Designing a nanobody against a DUF1488 domain-containing protein from Pseudomonadota

Target sequence: MVRRTHTPCAGGHDIPLSFPNGSRSYDPTRRRVRFWGYDSALEITFFVEVDALMPVDPQSEADPESAHAEAIALQAFDEGVARIREVAAAVHARRPAYSHHLTLSDF

Starting nanobody, numbered sequentially along the chain: QVQLVESGGGLVQAGGSLRLSCAASGSILSNNQMGWYRQAPGKQRELVAAITVIGALIYADSVKGRFTISRDNAKNTVYLQMNSLKPGDTAVYYCNLYFAENKEPQQYWGQGTQVTVSS

Predicted starting complex, target first:
């Protein structure tokens, strides 16, 4: 049996990313929310698609640049932030990178 | 391949309560979103409440504090407990199921159940 081991990012195999900053921002053009994690001192950028966060909202789809669309996307992100961070850490541990794009299938 | 069957609608006086159920059957991925939408005549369909794939509960502002969504994963059934009903809640209520399969979104709608709130 031969198994290729992936080298996790620097900072260790058992330590999840840290999320010391609760900042996040909504991108209406790509319909995703951006947030950040830290692998030791290395900043890792994450994007999560709105389709992974919340059900279809016809009002938001009709006007994705509206205050409503931003508010509901960020609400969905905030309500799920613990799970989103778990998924983000797992994805990074499996495939270290400077940025990641999380989709519905990641959850 | 997937069927959604709503039940629990009906006629109720303002201030009353109803409980809607939506049973899903067929080939359904466990990581899915289920929710309730409503549409009154001449209006756009609007989101009422949903349980997202990550377990977050989403409510429209107009129903917060009055409606509660819940789910029985063993039965693939989602419920909407509607309390303190108002005439403005009158609409056809639709169940929705959404998940990704092979990176393709799959979305299913029930046929709807009428809720009528008399003044």
């Amino acid at each position: 049996m031969v198994r290729r081991t992936h080298t996790p990012c620097a900072g260790g195999h058992d330590i999840p990313l840290s999320f010391p900053n609760g900042s996040r921002s909504y991108d209406p053009t790509r319909r995703r929310v951006r947030f950040w994690g830290y692998d030791s001192a290395l900043e890792i950028t994450f994007f999560v698609e709105v389709d992974a966060l919340m059900p279809v909202d016809p009002q938001s789809e009709a006007d994705p640049e509206s205050a409503h669309a931003e508010a509901i996307a960020l609400q969905a992100f905030d309500e799920g932030v613990a799970r989103i961070r778990e998924v983000a850490a797992a994805v990074h541990a499996r495939r270290p990178a400077y940025s990641h794009h999380l989709t519905l299938s990641d959850f | 391949q997937v069927q959604l069957v709503e039940s629990g609608g009906g006629l109720v006086q303002a201030g009353g309560s109803l409980r809607l159920s939506c049973a899903a059957s067929g080939s359904i991925l466990s990581n899915n979103q289920m929710g309730w939408y409503r549409q009154a005549p001449g209006k756009q369909r609007e989101l009422v409440a949903a349980i997202t794939v990550i377990g977050a509960l989403i409510y429209a502002d107009s129903v917060k504090g009055r409606f509660t969504i819940s789910r029985d994963n063993a039965k693939n059934t989602v419920y909407l407990q509607m309390n303190s009903l108002k005439p403005g809640d009158t609409a056809v209520y639709y169940c929705n199921l959404y998940f990704a399969e092979n990176k393709e979104p799959q979305q299913y709608w029930g046929q709807g159940t009428q809720v009528t709130v008399s003044s």

Every structure and binding effect described here was predicted by computation, not measured.

Candidate 1. Against the target, E104R made for an essentially unchanged binder in the prediction. Neither Glu104 nor its replacement, in the nanobody's CDR3, kept a steady contact with the target, which probably explains why reversing the charge mattered so little. The starting design remained the baseline.

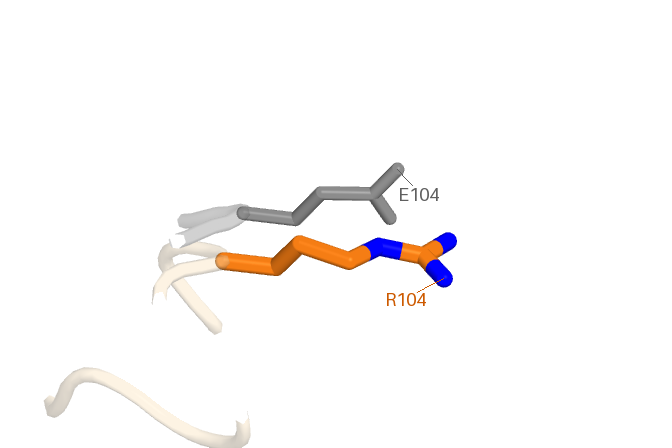
E104R, with the old side chain in gray and the new in orange; target residues, blue in the close-ups, were too distant to draw here. Throughout, dashed lines are the polar contacts of just the one model drawn; the text goes by what most predictions agree on, which may be fewer bonds.

Candidate 2. N31R+I58G+A100G was predicted to strongly disfavor complex formation and was dropped. Asn31 in CDR1 had hydrogen-bonded to the backbone of target Phe107, Ile58 in CDR2 had rested on target Ile72 and Ala76, and Ala100 had met target Leu104. The variant could not be placed reliably. The glycines removed nonpolar surface and added flexibility, but no single swap could be blamed.

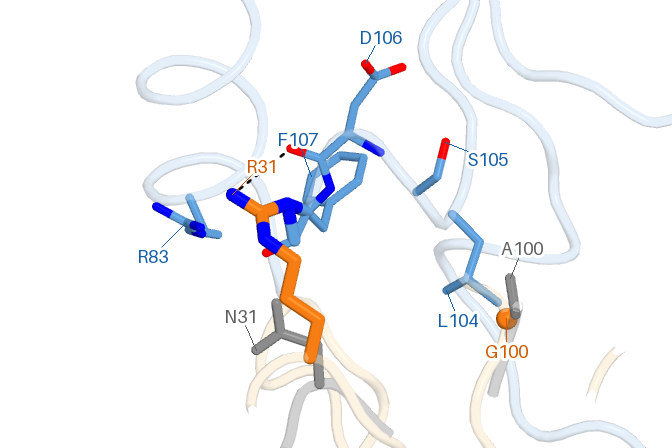
N31R and A100G near target Arg83, Leu104 and Phe107.

Candidate 3. Introducing T52I lowered predicted binding, so the baseline stood. Thr52 in CDR2 had lain against target Leu53, whereas the isoleucine variant had no dependable bound arrangement. Both side chains branch close to the backbone, so threonine's smaller size or its hydroxyl may have mattered.

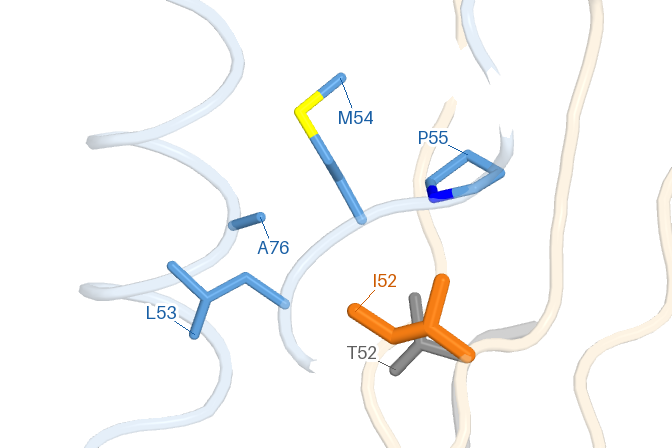
T52I beside target Leu53, Met54 and Pro55.

Candidate 4. With V53L, predicted affinity was greatly improved, and this became the baseline. Val53 in CDR2 had packed against target Leu104 and Phe107, yet the leucine only grazed Leu104. Elsewhere, the binder's Leu47 reached target Asp57 and its Tyr59 backbone hydrogen-bonded to target Gln75, while Asn31 lost its hydrogen bond and Ala100 its contact. These mixed changes did not readily explain so large a gain.

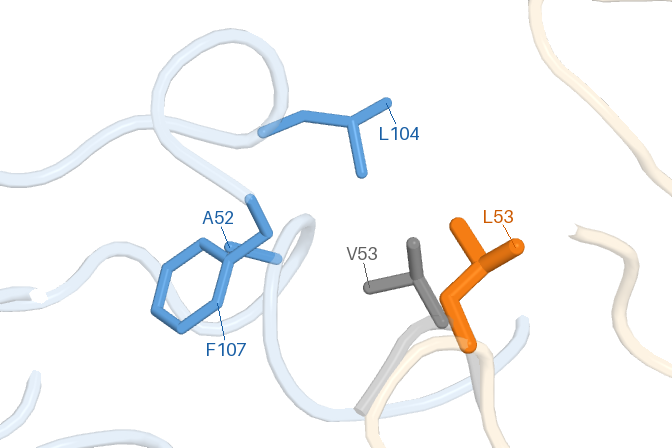
V53L near target Ala52, Leu104 and Phe107.

Candidate 5. Y59E made for a worse modelled binder and was set aside. The backbone of Tyr59 in CDR2 had bonded to target Gln75, which the glutamate scarcely reached, although Ala100 regained target Leu104. Glutamate offers the same backbone groups, so the aromatic ring may have helped by holding this stretch in position.

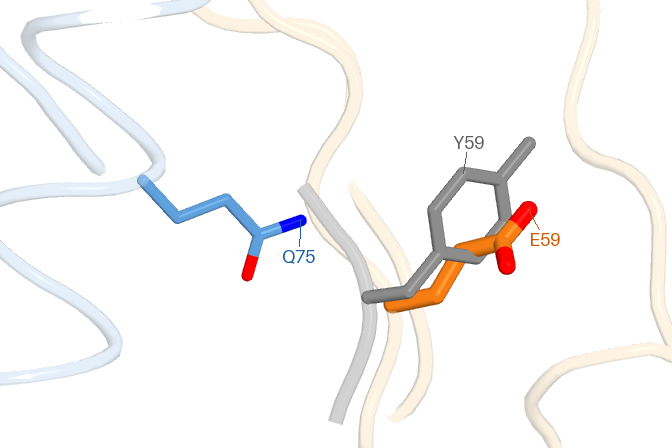
Y59E next to target Gln75.

Candidate 6. T52L+I54M+A56L likely disfavored complex formation by a wide margin and was not kept. In CDR2, Thr52 had contacted target Leu53, Ile54 had nestled among target Gly80, Arg83, Ile84 and Phe107, and Ala56 had met target Glu79. No trustworthy complex emerged. Three longer side chains may have crowded a loop lying close against the target's helices.

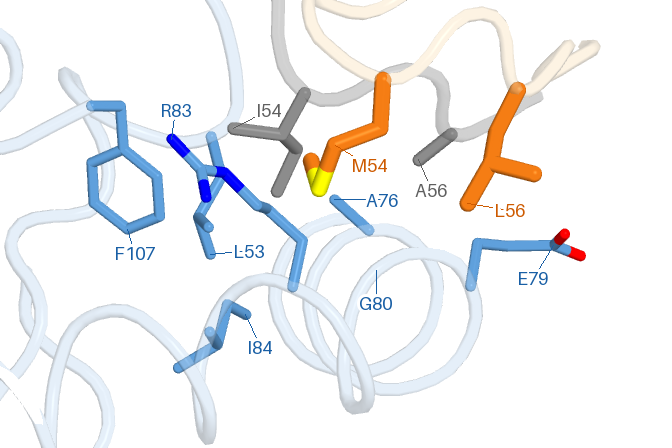
I54M and A56L near target Glu79, Gly80, Arg83, Ile84 and Phe107.

Candidate 7. Introducing L57M+I58P+Y98F reduced computed binding, leaving the baseline in place. Leu57 had only skimmed the target, while the Met57 backbone bonded to target Glu79, and Phe98 kept the tyrosine's contact with target Leu104. However, Pro58 retained only target Ile72, giving up Gln75 and Ala76. The binder's Lys64 replaced Tyr59 as Gln75's hydrogen-bond partner. Thinner packing at 58 was a plausible, unisolated cause.

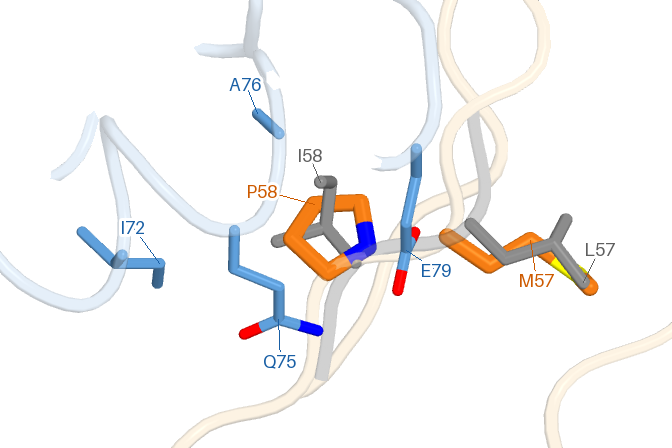
I58P and L57M beside target Ile72, Gln75, Ala76 and Glu79.

Candidate 8. Predicted affinity for I58S was compromised, and the swap was discarded. Ile58 had covered target Ile72, Gln75 and Ala76, but serine touched Pro55 instead. The nanobody shifted, its Gln33 gaining target Val56 while Gln44, Leu47 and Ala50 lost contacts. This suggested that a sizeable aliphatic side chain at 58 helped seat it on the helix.

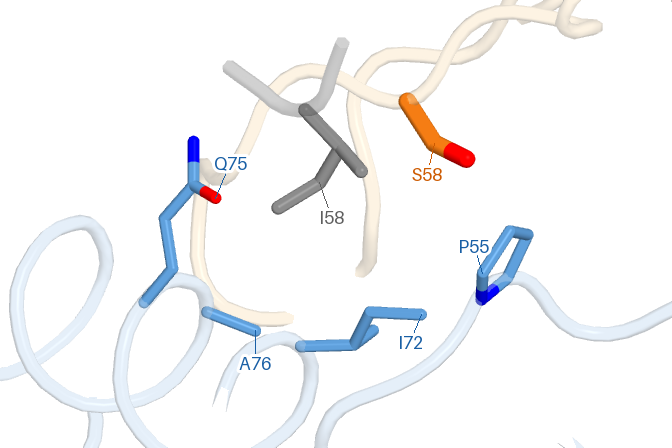
I58S among target Pro55, Ile72, Gln75 and Ala76.

Candidate 9. A100H made for a better predicted binder and joined V53L in the baseline. Ala100 in CDR3 no longer had a steady partner, whereas histidine reached target Leu104, and the binder's Ile54 picked up target Leu53. The ring probably spanned a gap that a methyl group could not. In later models it also hydrogen-bonded to target Asp51.

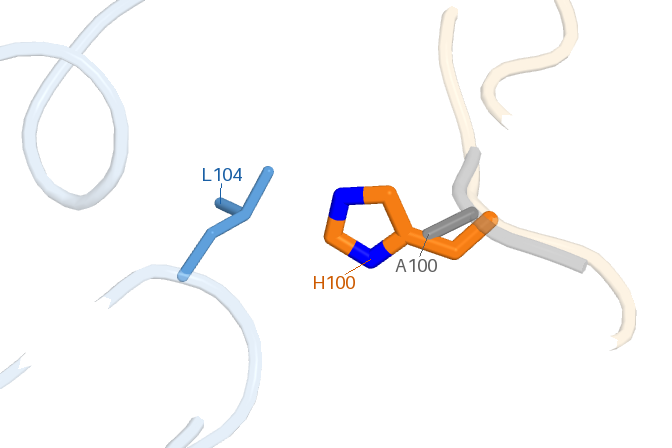
A100H beside target Leu104.

Candidate 10. A56F+L57P+I58Y was expected to disfavor complex formation sharply and was rejected. Phe56 left alanine's partner, target Glu79, for Gly80 and Arg83, and Pro57 made only glancing contact. Tyr58 kept target Met54 and Pro55, which Ile58 had by then been touching, but lost Gln75 and Ala76. The binder moved, and its Thr52 left target Leu53 and Met54. Two aromatics and a rigid proline may have fitted this close-set loop poorly.

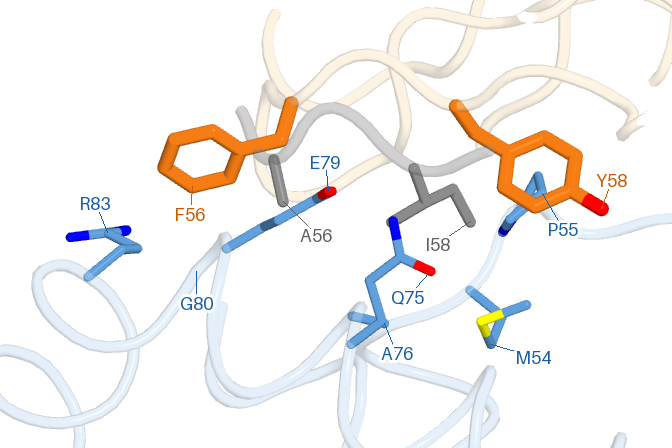
I58Y and A56F near target Met54, Pro55, Gln75, Ala76, Gly80 and Arg83.

Candidate 11. Introducing L57F left predicted binding about where it was, and leucine stayed. Both side chains merely brushed target Gln75 and Glu79, and the only gain was between the binder's Ala56 and target Ala76. Position 57 apparently had room for a ring but little to offer it.

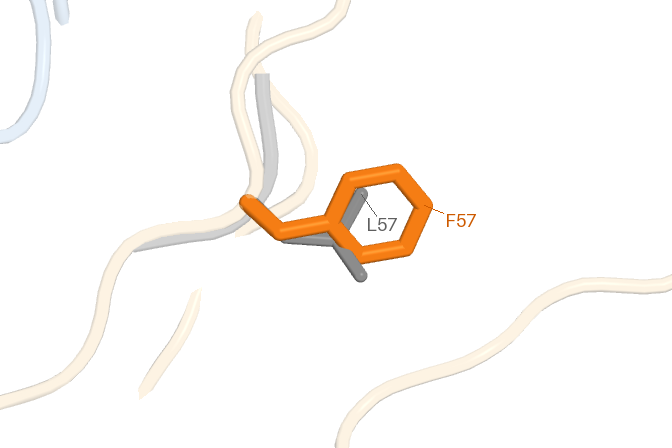
L57F, with no target residue near enough to be drawn.

Candidate 12. For N31S+Q33H+I58L, modelled affinity was improved, and all three swaps entered the baseline. Ser31 restored the hydrogen bond to the backbone of target Phe107. Gln33, in CDR1, had been left touching only target Pro55; His33 added packing on Leu53 and Met54 and bonded to the backbones of Asp51 and Met54. Leu58 held target Met54, Gln75 and Ala76, although the binder's Tyr59 lost its bond. Histidine's flat, polar ring plausibly suited the exposed backbone, but the credit belonged to the set.

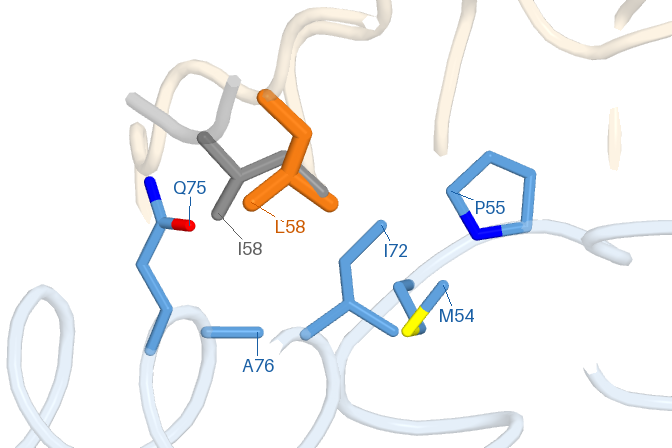
I58L among target Met54, Pro55, Ile72, Gln75 and Ala76.

Candidate 13. H33T+H100R made for a much worse binder in the prediction, so both histidines stayed. Thr33 kept only target Pro55, losing the backbone hydrogen bonds, and Ser31 lost its bond too. Arg100 still touched target Leu104 and replaced histidine's hydrogen bond to Asp51 with a salt bridge. That charge pair apparently could not offset the losses in CDR1.

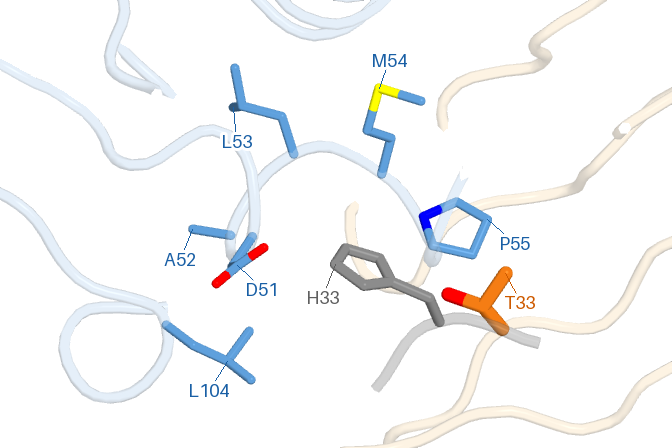
H33T near target Asp51, Leu53, Met54 and Pro55.

Candidate 14. L53V+I54V likely favored complex formation and became the baseline. Val53 touched target Leu104 and Phe107, as the leucine had come to do. Val54 kept target Gly80, Arg83 and Phe107 but lost Ile84, while the binder's His33 gained target Ala52 and Leu104. Trimming both side chains may have let the nanobody settle closer. Since this reversed Candidate 4, the preference at 53 seemed to depend on the surrounding residues.

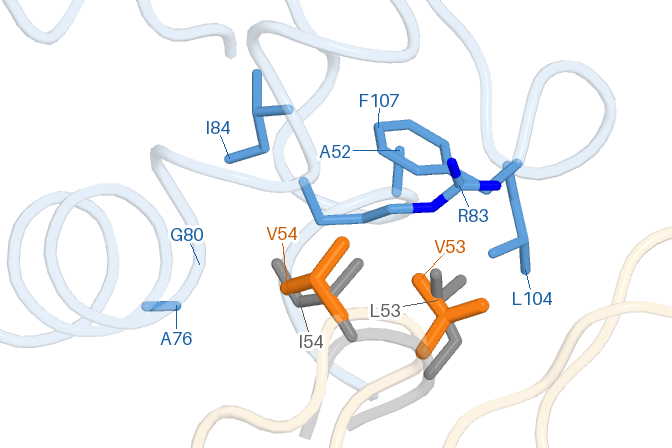
I54V and L53V near target Gly80, Arg83, Ile84, Leu104 and Phe107.

Candidate 15. Introducing T52I+V54I cut predicted binding steeply, and neither swap was retained. Both positions kept their partners, but the binder's Leu47 lost target Asp57, and the Leu57 backbone lost a bond it had formed to target Glu79. Those changes hardly explained the size of the drop. Ile52 was the likelier cause, since it had hurt alone and earlier baselines had carried Ile54.

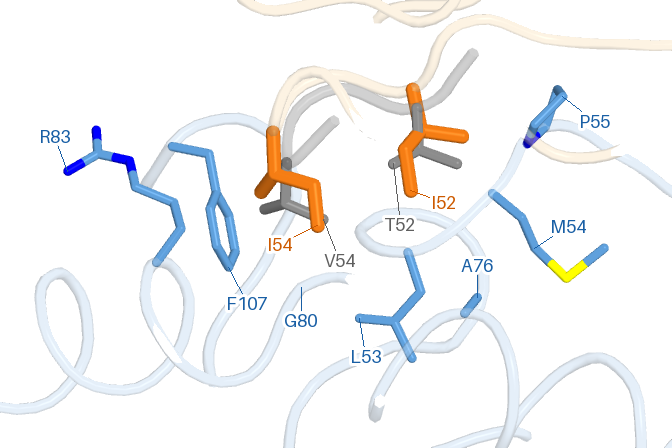
V54I and T52I near target Leu53, Met54, Gly80, Arg83 and Phe107.

Candidate 16. With V53W, computed affinity was compromised, so valine remained. Tryptophan kept target Leu104 and Phe107, added Arg83 and hydrogen-bonded to the Ala52 backbone. Meanwhile the binder's His33 lost target Ala52 and its Val54 lost Phe107. The large ring seemed to gain contacts at its neighbors' expense, in a site that had accepted valine and leucine.

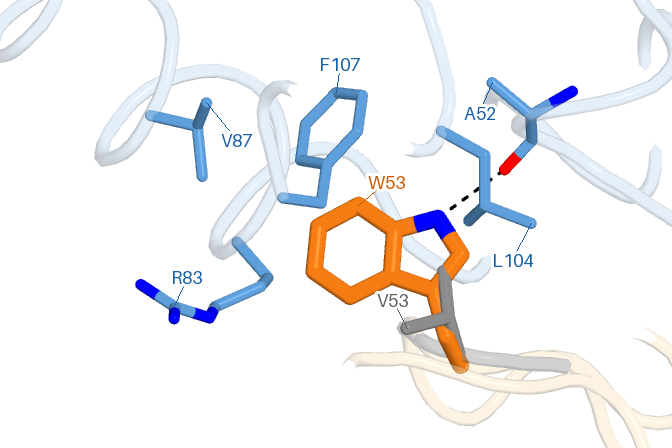
V53W among target Ala52, Arg83, Val87, Leu104 and Phe107.

Candidate 17. H33Y+L57K+Y98M made for a far worse modelled binder and was dropped. Tyr33 kept histidine's contacts and added backbone hydrogen bonds, but Lys57 lost the bond to target Glu79. Tyr98 in CDR3 had bonded to target Asp51 and packed on Asp51, Pro55, Val56 and Leu104; methionine only brushed Val56. The binder's His100 also let go of Asp51. Losing the tyrosine may have outweighed any gain at 33.

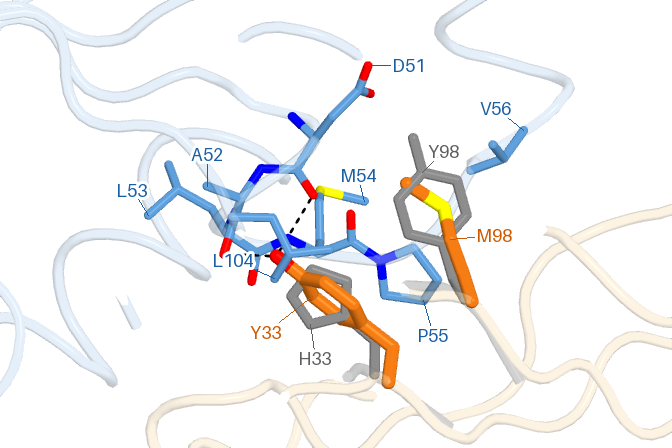
H33Y and Y98M near target Asp51, Met54, Pro55, Val56 and Leu104.

Candidate 18. T52D+L57I was predicted to disfavor complex formation heavily, and the baseline held. Thr52 had packed on target Leu53 and Met54, and the Leu57 backbone had bonded to target Glu79. The variant's placement was too uncertain to read contacts from. Burying a carboxylate against nonpolar residues would be costly, although Ile57 could also have contributed.

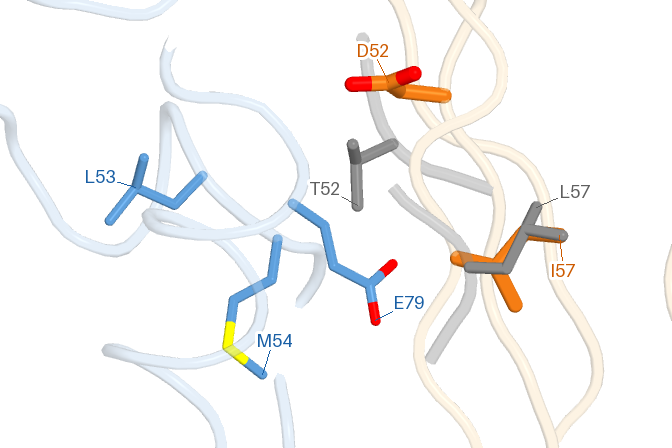
T52D and L57I laid onto the baseline's pose, beside target Leu53, Met54 and Glu79.

Candidate 19. Introducing A50L+Y98R greatly lowered expected binding, and the pair was rejected. Leu50 in CDR2 touched target Pro55, as alanine had. Arg98 formed a salt bridge with target Asp57 and bonded to the Val56 backbone, but abandoned Asp51 and Leu104. The binder's Tyr37 lost its own bond to Val56, and His33 its bond to target Met54. The new interactions appeared to displace more useful ones.

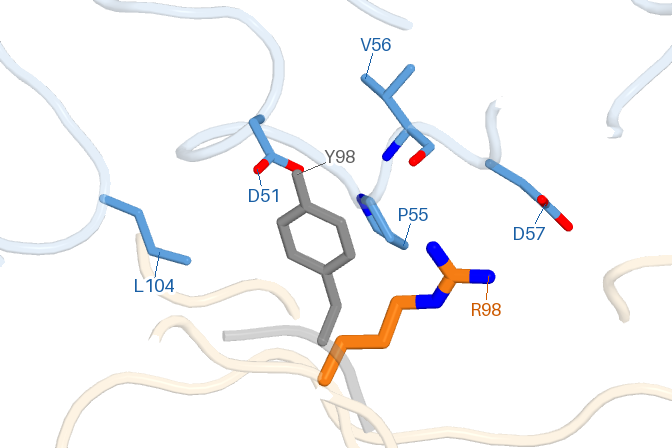
Y98R among target Asp51, Pro55, Val56, Asp57 and Leu104.

The best design overall was Candidate 14, which carried N31S+Q33H+I54V+I58L+A100H relative to the start. It was predicted to bind far better than the starting nanobody, with a confidently modelled interface.

Final sequence: QVQLVESGGGLVQAGGSLRLSCAASGSILSSNHMGWYRQAPGKQRELVAAITVVGALLYADSVKGRFTISRDNAKNTVYLQMNSLKPGDTAVYYCNLYFHENKEPQQYWGQGTQVTVSS

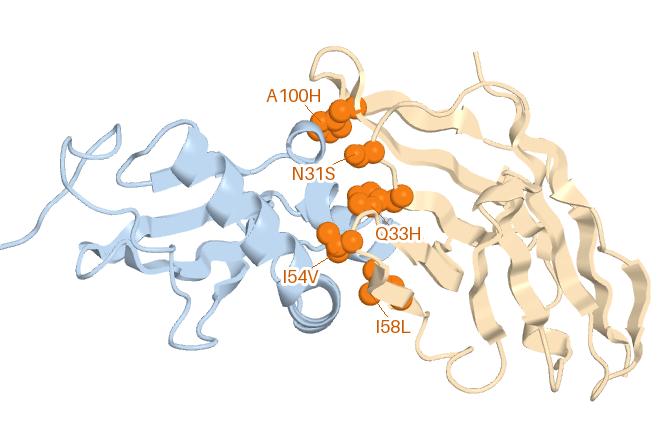
The whole final complex, with the target in pale blue, the binder in pale orange and side chains that differ from the start as orange spheres.

The predictions favored a binder that combined hydrogen bonds with close packing along the target's Asp51 to Pro58 stretch. His33 and framework Tyr37 bonded to its backbone, while Tyr98 and His100 bonded to Asp51 and covered target Leu104, so rings with polar groups appeared to suit this side. Nearby, the small, polar Ser31 met the backbone of target Phe107.

In CDR2, the predictions favored compact side chains: Ala50 against target Pro55, threonine at 52, valines at 53 and 54 around target Phe107, and Ala56 against target Glu79. Position 58 did best with leucine or isoleucine on the helix bearing target Gln75 and Ala76, and 59 preferred tyrosine to glutamate. The single swaps at binder positions 57 and 104 made little difference.

The predictions argued against replacing Thr52, putting tryptophan at 53 or putting serine at 58. With less certainty, because the swaps came in groups, they also argued against bulk at 56, proline in CDR2, shrinking His33, and giving up Tyr98 or established backbone hydrogen bonds in exchange for a salt bridge.